# Fitting an antibody to a surface of loops and helices

How does an antibody grip a surface where charged side chains lie among hydrophobic ones? It has to cover the greasy patches while finding partners for the polar groups it shields from water. That is the problem posed by this site on the DUF3870 domain-containing protein from Thermanaerosceptrum fracticalcis.

Target sequence: MRGGNIVLPSSNKNWYVVGHGKLPTDIPTAKFLDIVLIGLEIDPNTDLIVNAYCTLYTPLARNMIRKMMIGYNISSQAEEIIKQIETRFHAASQRAIIVAFKNACINYSKAKQKQLNK

Starting antibody Fv: VH: EVQLQQSGPELVKPGASVKMSCKASGYTFEDSDMHWVKQKPGQGLEWIGYIALARDLTKYNEKFKGKATLTSDKSSSTAYMELSSLASEDSAVYYCARLQYSEKGYYWGQGTLVTVSA VL: NIMMTQSPSSLAVSAGEKVTMSCKSSQSHYFSFLRYLNIAWYQQKPGQSPKLLIYWRSNRASGVPDRFTGSGSGTDFTLTISSVQAEDLAVYYCHQPLSPNTFGGGTKLEIK

Backbone model:
Amino acid sequence: MRGGNIVLPSSNKNWYVVGHGKLPTDIPTAKFLDIVLIGLEIDPNTDLIVNAYCTLYTPLARNMIRKMMIGYNISSQAEEIIKQIETRFHAASQRAIIVAFKNACINYSKAKQKQLNK
Amino acid sequence: EVQLQQSGPELVKPGASVKMSCKASGYTFEDSDMHWVKQKPGQGLEWIGYIALARDLTKYNEKFKGKATLTSDKSSSTAYMELSSLASEDSAVYYCARLQYSEKGYYWGQGTLVTVSA
Amino acid sequence: NIMMTQSPSSLAVSAGEKVTMSCKSSQSHYFSFLRYLNIAWYQQKPGQSPKLLIYWRSNRASGVPDRFTGSGSGTDFTLTISSVQAEDLAVYYCHQPLSPNTFGGGTKLEIK
Repeated sequence: MRGGNIVLPSSNKNWYVVGHGKLPTDIPTAKFLDIVLIGLEIDPNTDLIVNAYCTLYTPLARNMIRKMMIGYNISSQAEEIIKQIETRFHAASQRAIIVAFKNACINYSKAKQKQLNK
Repeated sequence: EVQLQQSGPELVKPGASVKMSCKASGYTFEDSDMHWVKQKPGQGLEWIGYIALARDLTKYNEKFKGKATLTSDKSSSTAYMELSSLASEDSAVYYCARLQYSEKGYYWGQGTLVTVSA
Repeated sequence: NIMMTQSPSSLAVSAGEKVTMSCKSSQSHYFSFLRYLNIAWYQQKPGQSPKLLIYWRSNRASGVPDRFTGSGSGTDFTLTISSVQAEDLAVYYCHQPLSPNTFGGGTKLEIK
């Protein structure tokens, strides 16, 4: 069943895009910035996210975010991904993850536009 | 080549339900979204919703929530739409369509005519 | 929800004339992070299913004559037919793929 543990085939024609997000922090003692990168492997013929990696510390958190992204169409279903993160990922990194994902969407759109204009 | 073959016309009574089919061939059914579109005679195209097969996700135009139900059978590469509580305003041609933003991603079925008559 | 407004709703021109039709989207907060809307244009001749003309705003689909040009940016898009032919009699629809998917109301082109 594809919907449970989604595994889509990788291909040597898939694209890789990255986005990053950063939470501003003014916590004096920590001075820690939550910098989050999201890498997406996308099939440009279907616009489906084939694989995803998020630079979260724990494997559980990485896998949760990955499952919220794989199998979605980045060109038409980005809002569904953001909605899942907003409603189901309750952590201080939530905003940074959303920003990183939006940044990746922009980068994919730019790459797609550049290819189509050639 | 990609083909979307829809089931034949339906003549139904008010208050009944109808379930129509859209059989896909020529591509990997599970890697694409299937959209449904309504067109009343002499009128424009109205998006009903889609089923995103990679995620088993359905999305509906708010106007059609409760009216339309989208399902699929991946083993037969067939998408279904059921319309419930039929009324005269539901008389229309209903298209299934693959609406994927790439040169090779746009295909429409031939349409299923639904006529609701007393 | 994103609304797509097409204008004019209909027009009639003579063969050989240039036609421009418009598609304008309402704004949503998603457009600010996507920077632009990915628009497709469809032609629907009488009695037929819609046929793709333009995808990704400005790219002609295979087999579409050069007289069809898509353009635009942001929320404002146009389809131009540089020299209308008799077979261009159709209704033209724009479509955007962001949630929820929406079609414009259509522009009916008639040939005098």

Antibody residues carry H: for heavy or L: for light, and target residues have no prefix. Numbering is sequential along each chain. Each variant is made from the reference, the best design so far, and compared with it. All structures and outcomes here are computed predictions, untested by experiment.

## H:D56N and H:Y101H

What happens when H:D56 in CDR-H2, which has no lasting target contact, becomes asparagine, and H:Y101 in CDR-H3, which grazes D47, becomes histidine?

The variant is far less likely to bind, by the model. It cannot be placed reliably on the target, and the sparse original contacts do not explain why.

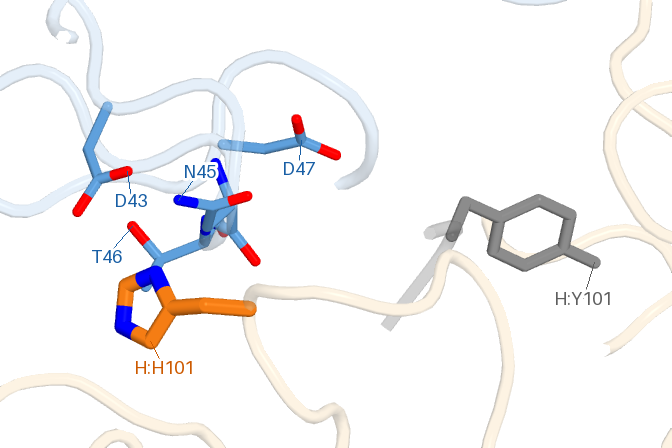
H:Y101H overlaid on the reference pose near N45, T46 and D47, with the old side chain gray, the new one orange and target residues blue. The close-ups each come from a single predicted structure, whose polar contacts are dashed; a bond that most other predictions lack is treated as absent in the text.

## H:D33T and H:R55I

H:D33 in CDR-H1 hydrogen-bonds to Q77. H:R55 in CDR-H2 lies against I6, G71 and Y72, and hydrogen-bonds to Y72 and the K67 backbone. How do threonine and isoleucine fare in their places?

The predicted effect is strongly negative, and no dependable binding arrangement emerges. Isoleucine cannot supply arginine's hydrogen bonds, but either mutation could be responsible.

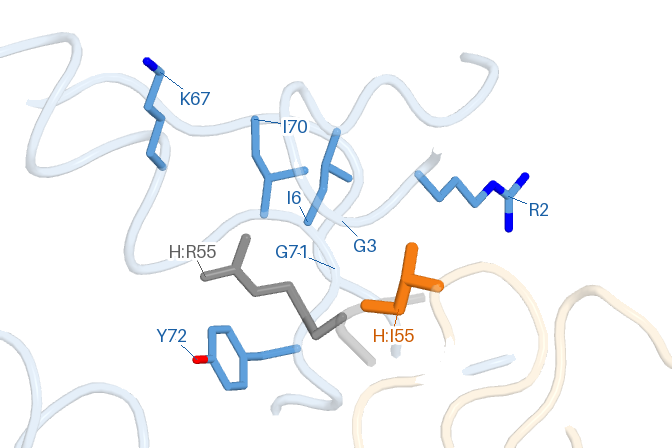
H:R55I overlaid on the reference pose beside I6, K67, G71 and Y72.

## H:A54L, H:Y101G and L:L34F

H:A54 in CDR-H2 touches G71, H:Y101 grazes D47, and L:L34 in CDR-L1 brushes C105 and S109. What do leucine, glycine and phenylalanine do here?

Together they are predicted to strengthen binding, and this variant becomes the reference. H:L54 reaches I6, L8 and L48 as well as G71, H:G101 skims N45 and T46, and L:F34 rests on S75, C105 and S109. Fuller hydrophobic packing may outweigh a lost salt bridge between H:K59 and E80, though no single mutation can be credited.

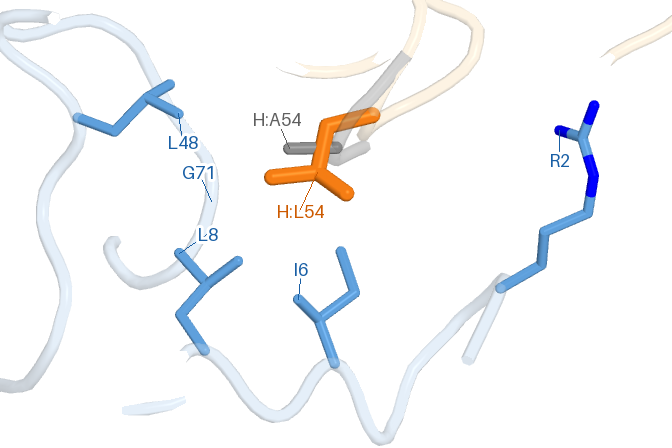
H:A54L among I6, L8, L48 and G71.

## H:L54Y, H:E103D and L:Y36F

H:L54 covers that hydrophobic patch, H:E103 in CDR-H3 hydrogen-bonds to S75, and L:Y36 in CDR-L1 leans on S109. What if they become tyrosine, aspartate and phenylalanine?

The combination is computed to be unfavorable. H:Y54 loses L48 and L:F36 only brushes S109 and Q113, while H:D103 trades S75 for contact with L116 and a salt bridge to K112. The new charge pairing may not repay the lost contacts.

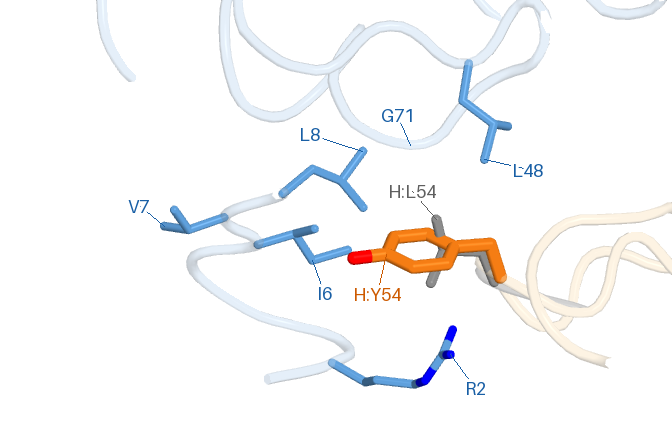
H:L54Y near I6, L8, L48 and G71.

## L:W56Y

L:W56 in CDR-L2 sits against L116. Can tyrosine do the same job?

The swap is predicted to weaken binding. L:Y56 still meets L116, but L:Y36 comes away from S109. The larger tryptophan ring may support the surrounding interface better.

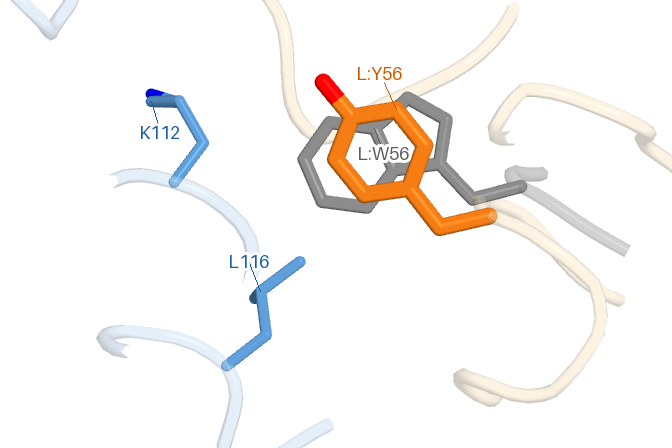
L:W56Y beside K112 and L116.

## H:L57Y

What does tyrosine bring in place of H:L57, the CDR-H2 leucine that rests on Q77 and E80?

Its predicted effect is negative. H:Y57 keeps E80 but loses Q77, suggesting that a broad ring fits this helix less well than leucine.

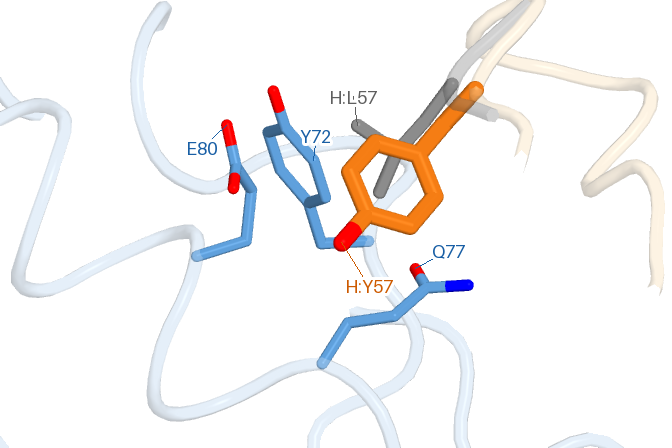
H:L57Y with Y72, Q77 and E80.

## H:D33T and H:R55L

In this reference, H:D33 still bonds to Q77, while H:R55 contacts I6 and Y72 and hydrogen-bonds to the I70 backbone. How does threonine paired with leucine perform?

The pair is predicted to be very harmful, leaving the antibody's placement uncertain. Leucine, like isoleucine, has no side-chain donor for the target backbone, but the shared H:D33T could equally be the cause.

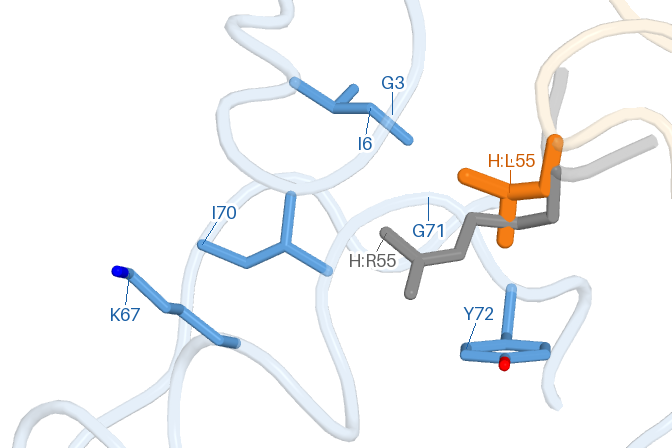
H:R55L overlaid on the reference pose near I6, I70 and Y72.

## H:S102K

H:S102 in CDR-H3 hydrogen-bonds to D47. What happens with a positively charged lysine near that acid?

By the model, this variant is much less likely to bind. H:K102 forms no salt bridge with D47 and merely grazes N45, while H:K104 picks up hydrogen bonds to the P44 and N45 backbone. A short polar side chain probably suits this loop better.

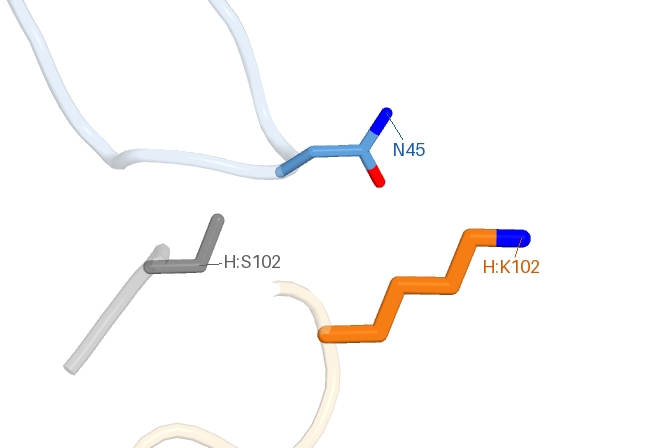
H:S102K beside N45, with the old binder overlaid on the new pose.

## H:D33E

Does it matter if H:D33, the partner of Q77, keeps its charge but grows by one carbon?

The mutation is predicted to be helpful and is carried forward. H:E33 hydrogen-bonds to both S76 and Q77, and H:K59 gains a salt bridge to E79. The extra reach seems to let the carboxylate serve more partners.

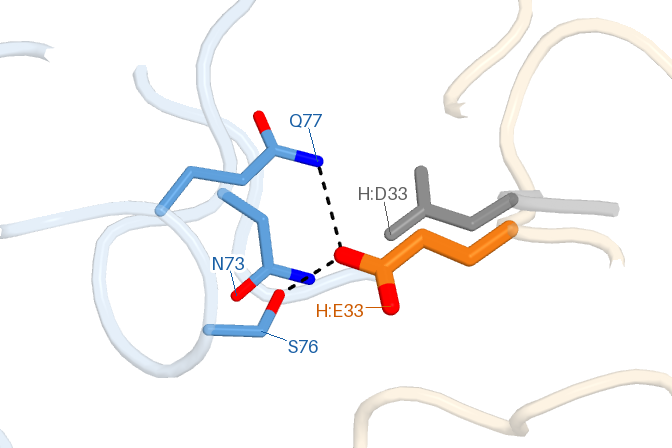
H:D33E with N73, S76 and Q77.

## H:R55Q, H:L57F and H:K104Y

H:R55 contacts I6 and Y72 and bonds to the K67 and I70 backbone, and H:L57 rests on Q77 and E80. H:K104 in CDR-H3 forms a salt bridge with D47 and a hydrogen bond to S75. What comes of substituting glutamine, phenylalanine and tyrosine?

Binding is predicted to weaken sharply, and no trustworthy complex results. Removing two positively charged hydrogen-bond donors is a plausible cause, although the ring at H:57 may contribute.

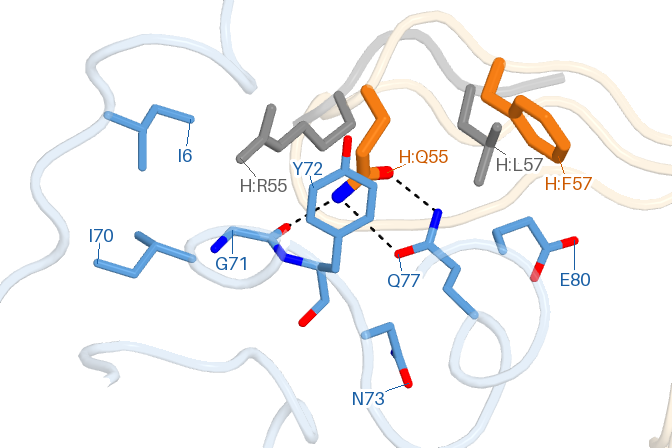
H:R55Q and H:L57F near I6, I70, Y72, Q77 and E80.

## H:D31L

H:D31 in CDR-H1 lies against the hydrophobic L48. How does leucine compare?

It is predicted to be harmless but no real help, so the reference stays. H:L31 touches the same residue, suggesting that this contact depends little on charge.

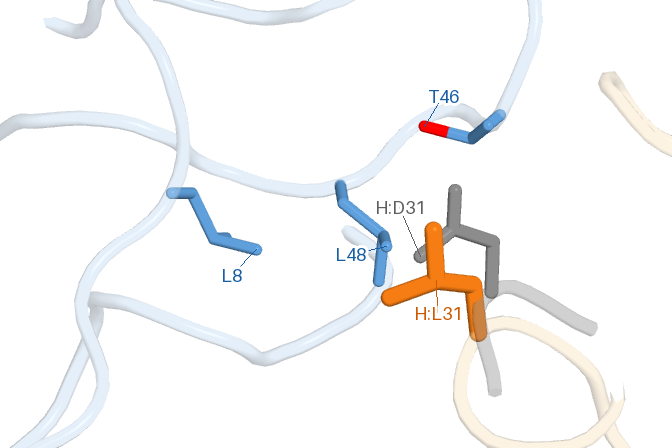
H:D31L near L8, T46 and L48.

## H:S102Y and L:N59L

H:S102 now sits against N45, and L:N59 in CDR-L2 just reaches L116. What do tyrosine and leucine change?

The variant is less likely to bind, by the model. L:L59 settles onto L116, but H:Y102 has no stable contact and H:K59 loses its bridge to E79. This fits a preference for a small residue at H:102, without isolating it.

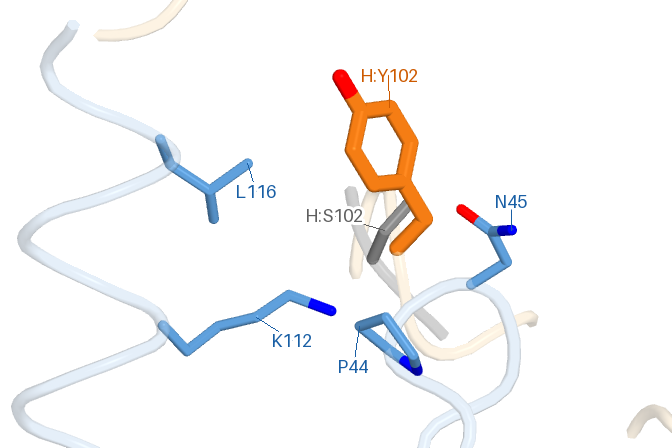
H:S102Y with P44, N45, K112 and L116.

## H:S32Y and L:F33Y

H:S32 in CDR-H1 makes no consistent contact, whereas L:F33 in CDR-L1 nestles against I82, K102, C105 and I106. What if both become tyrosine?

The predicted effect is positive, and both enter the reference. The antibody shifts on the target: H:Y32 meets T46 and L:W56 gains S109, while L:Y33 holds no lasting contact. The new seating may compensate for the lost packing, but the contacts alone do not explain the gain.

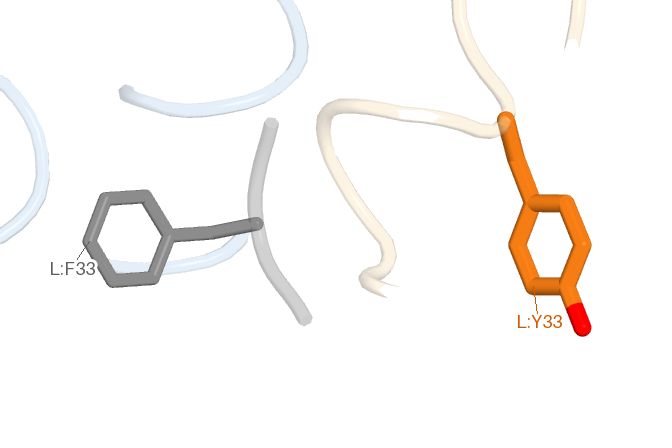
L:F33Y with the old binder overlaid on the new pose and no target residue close enough to draw.

## L:F31W

L:F31 in CDR-L1 has no regular partner on the target. What does tryptophan do there?

This mutation is computed to be favorable and is kept. L:W31 lies against I82, and L:L98 regains a contact with S76. The larger ring probably covers hydrophobic surface that L:F33 once occupied.

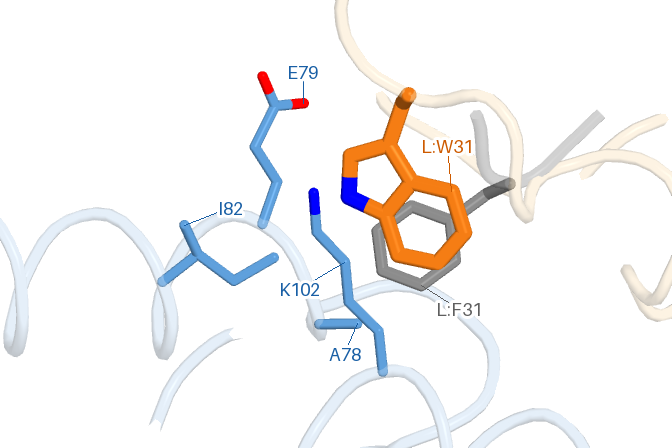
L:F31W near A78, E79, I82 and K102, with the old binder overlaid on the new pose.

## L:L37R

L:L37 in CDR-L1 also lacks a steady partner. Does arginine make a difference?

The predicted effect is about neutral, and the reference is unchanged. L:R37 hydrogen-bonds to Q113 through its own backbone, so the new side chain may add little.

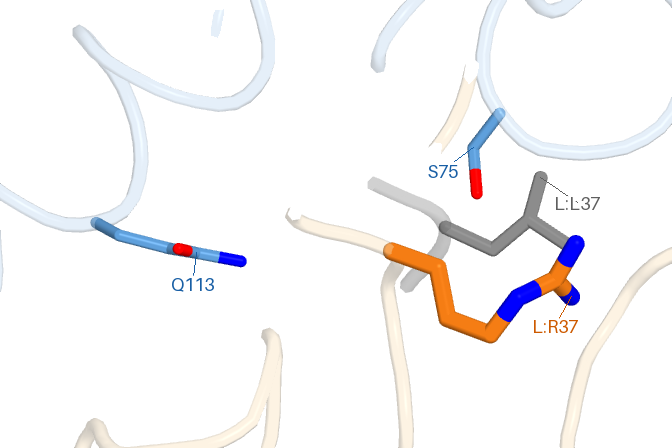
L:L37R with S75 and Q113.

## Which design comes out best?

The best design carries H:S32Y, H:D33E, H:A54L, H:Y101G, L:F31W, L:F33Y and L:L34F. By the model, it is far more likely to bind than the starting antibody, and its interface is predicted with confidence.

Final sequence: VH: EVQLQQSGPELVKPGASVKMSCKASGYTFEDYEMHWVKQKPGQGLEWIGYIALLRDLTKYNEKFKGKATLTSDKSSSTAYMELSSLASEDSAVYYCARLQGSEKGYYWGQGTLVTVSA VL: NIMMTQSPSSLAVSAGEKVTMSCKSSQSHYWSYFRYLNIAWYQQKPGQSPKLLIYWRSNRASGVPDRFTGSGSGTDFTLTISSVQAEDLAVYYCHQPLSPNTFGGGTKLEIK

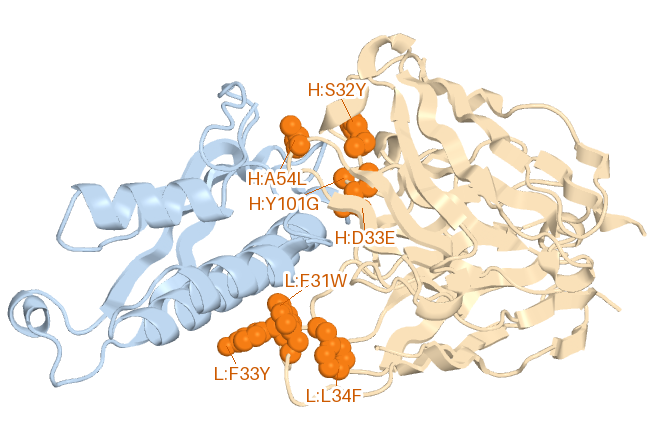
The whole final complex, with the target pale blue, the binder pale orange and side chains that differ from the start as orange spheres.

## What does this target want from a binder?

The predictions favor hydrophobic packing on either side of a polar center. The clearest evidence comes from single mutations: glutamate at H:33, which finally bonds to N73, S76 and Q77; tryptophan at L:31 against I82; tryptophan at L:56, which ends up against Y108, S109 and K112; leucine at H:57 on Q77 and E80; and a small serine at H:102 beside N45.

With less certainty, because they were changed only in combinations, the predictions also favor leucine at H:54 over L8 and L48, arginine at H:55 for the K67 and I70 backbone, tyrosine at H:32 on T46, and glycine at H:101, whose backbone bonds to D47.

They argue against bulk at H:102, an aromatic ring at H:57, a smaller ring at L:56, and giving up the H:33 acid and H:55 arginine together.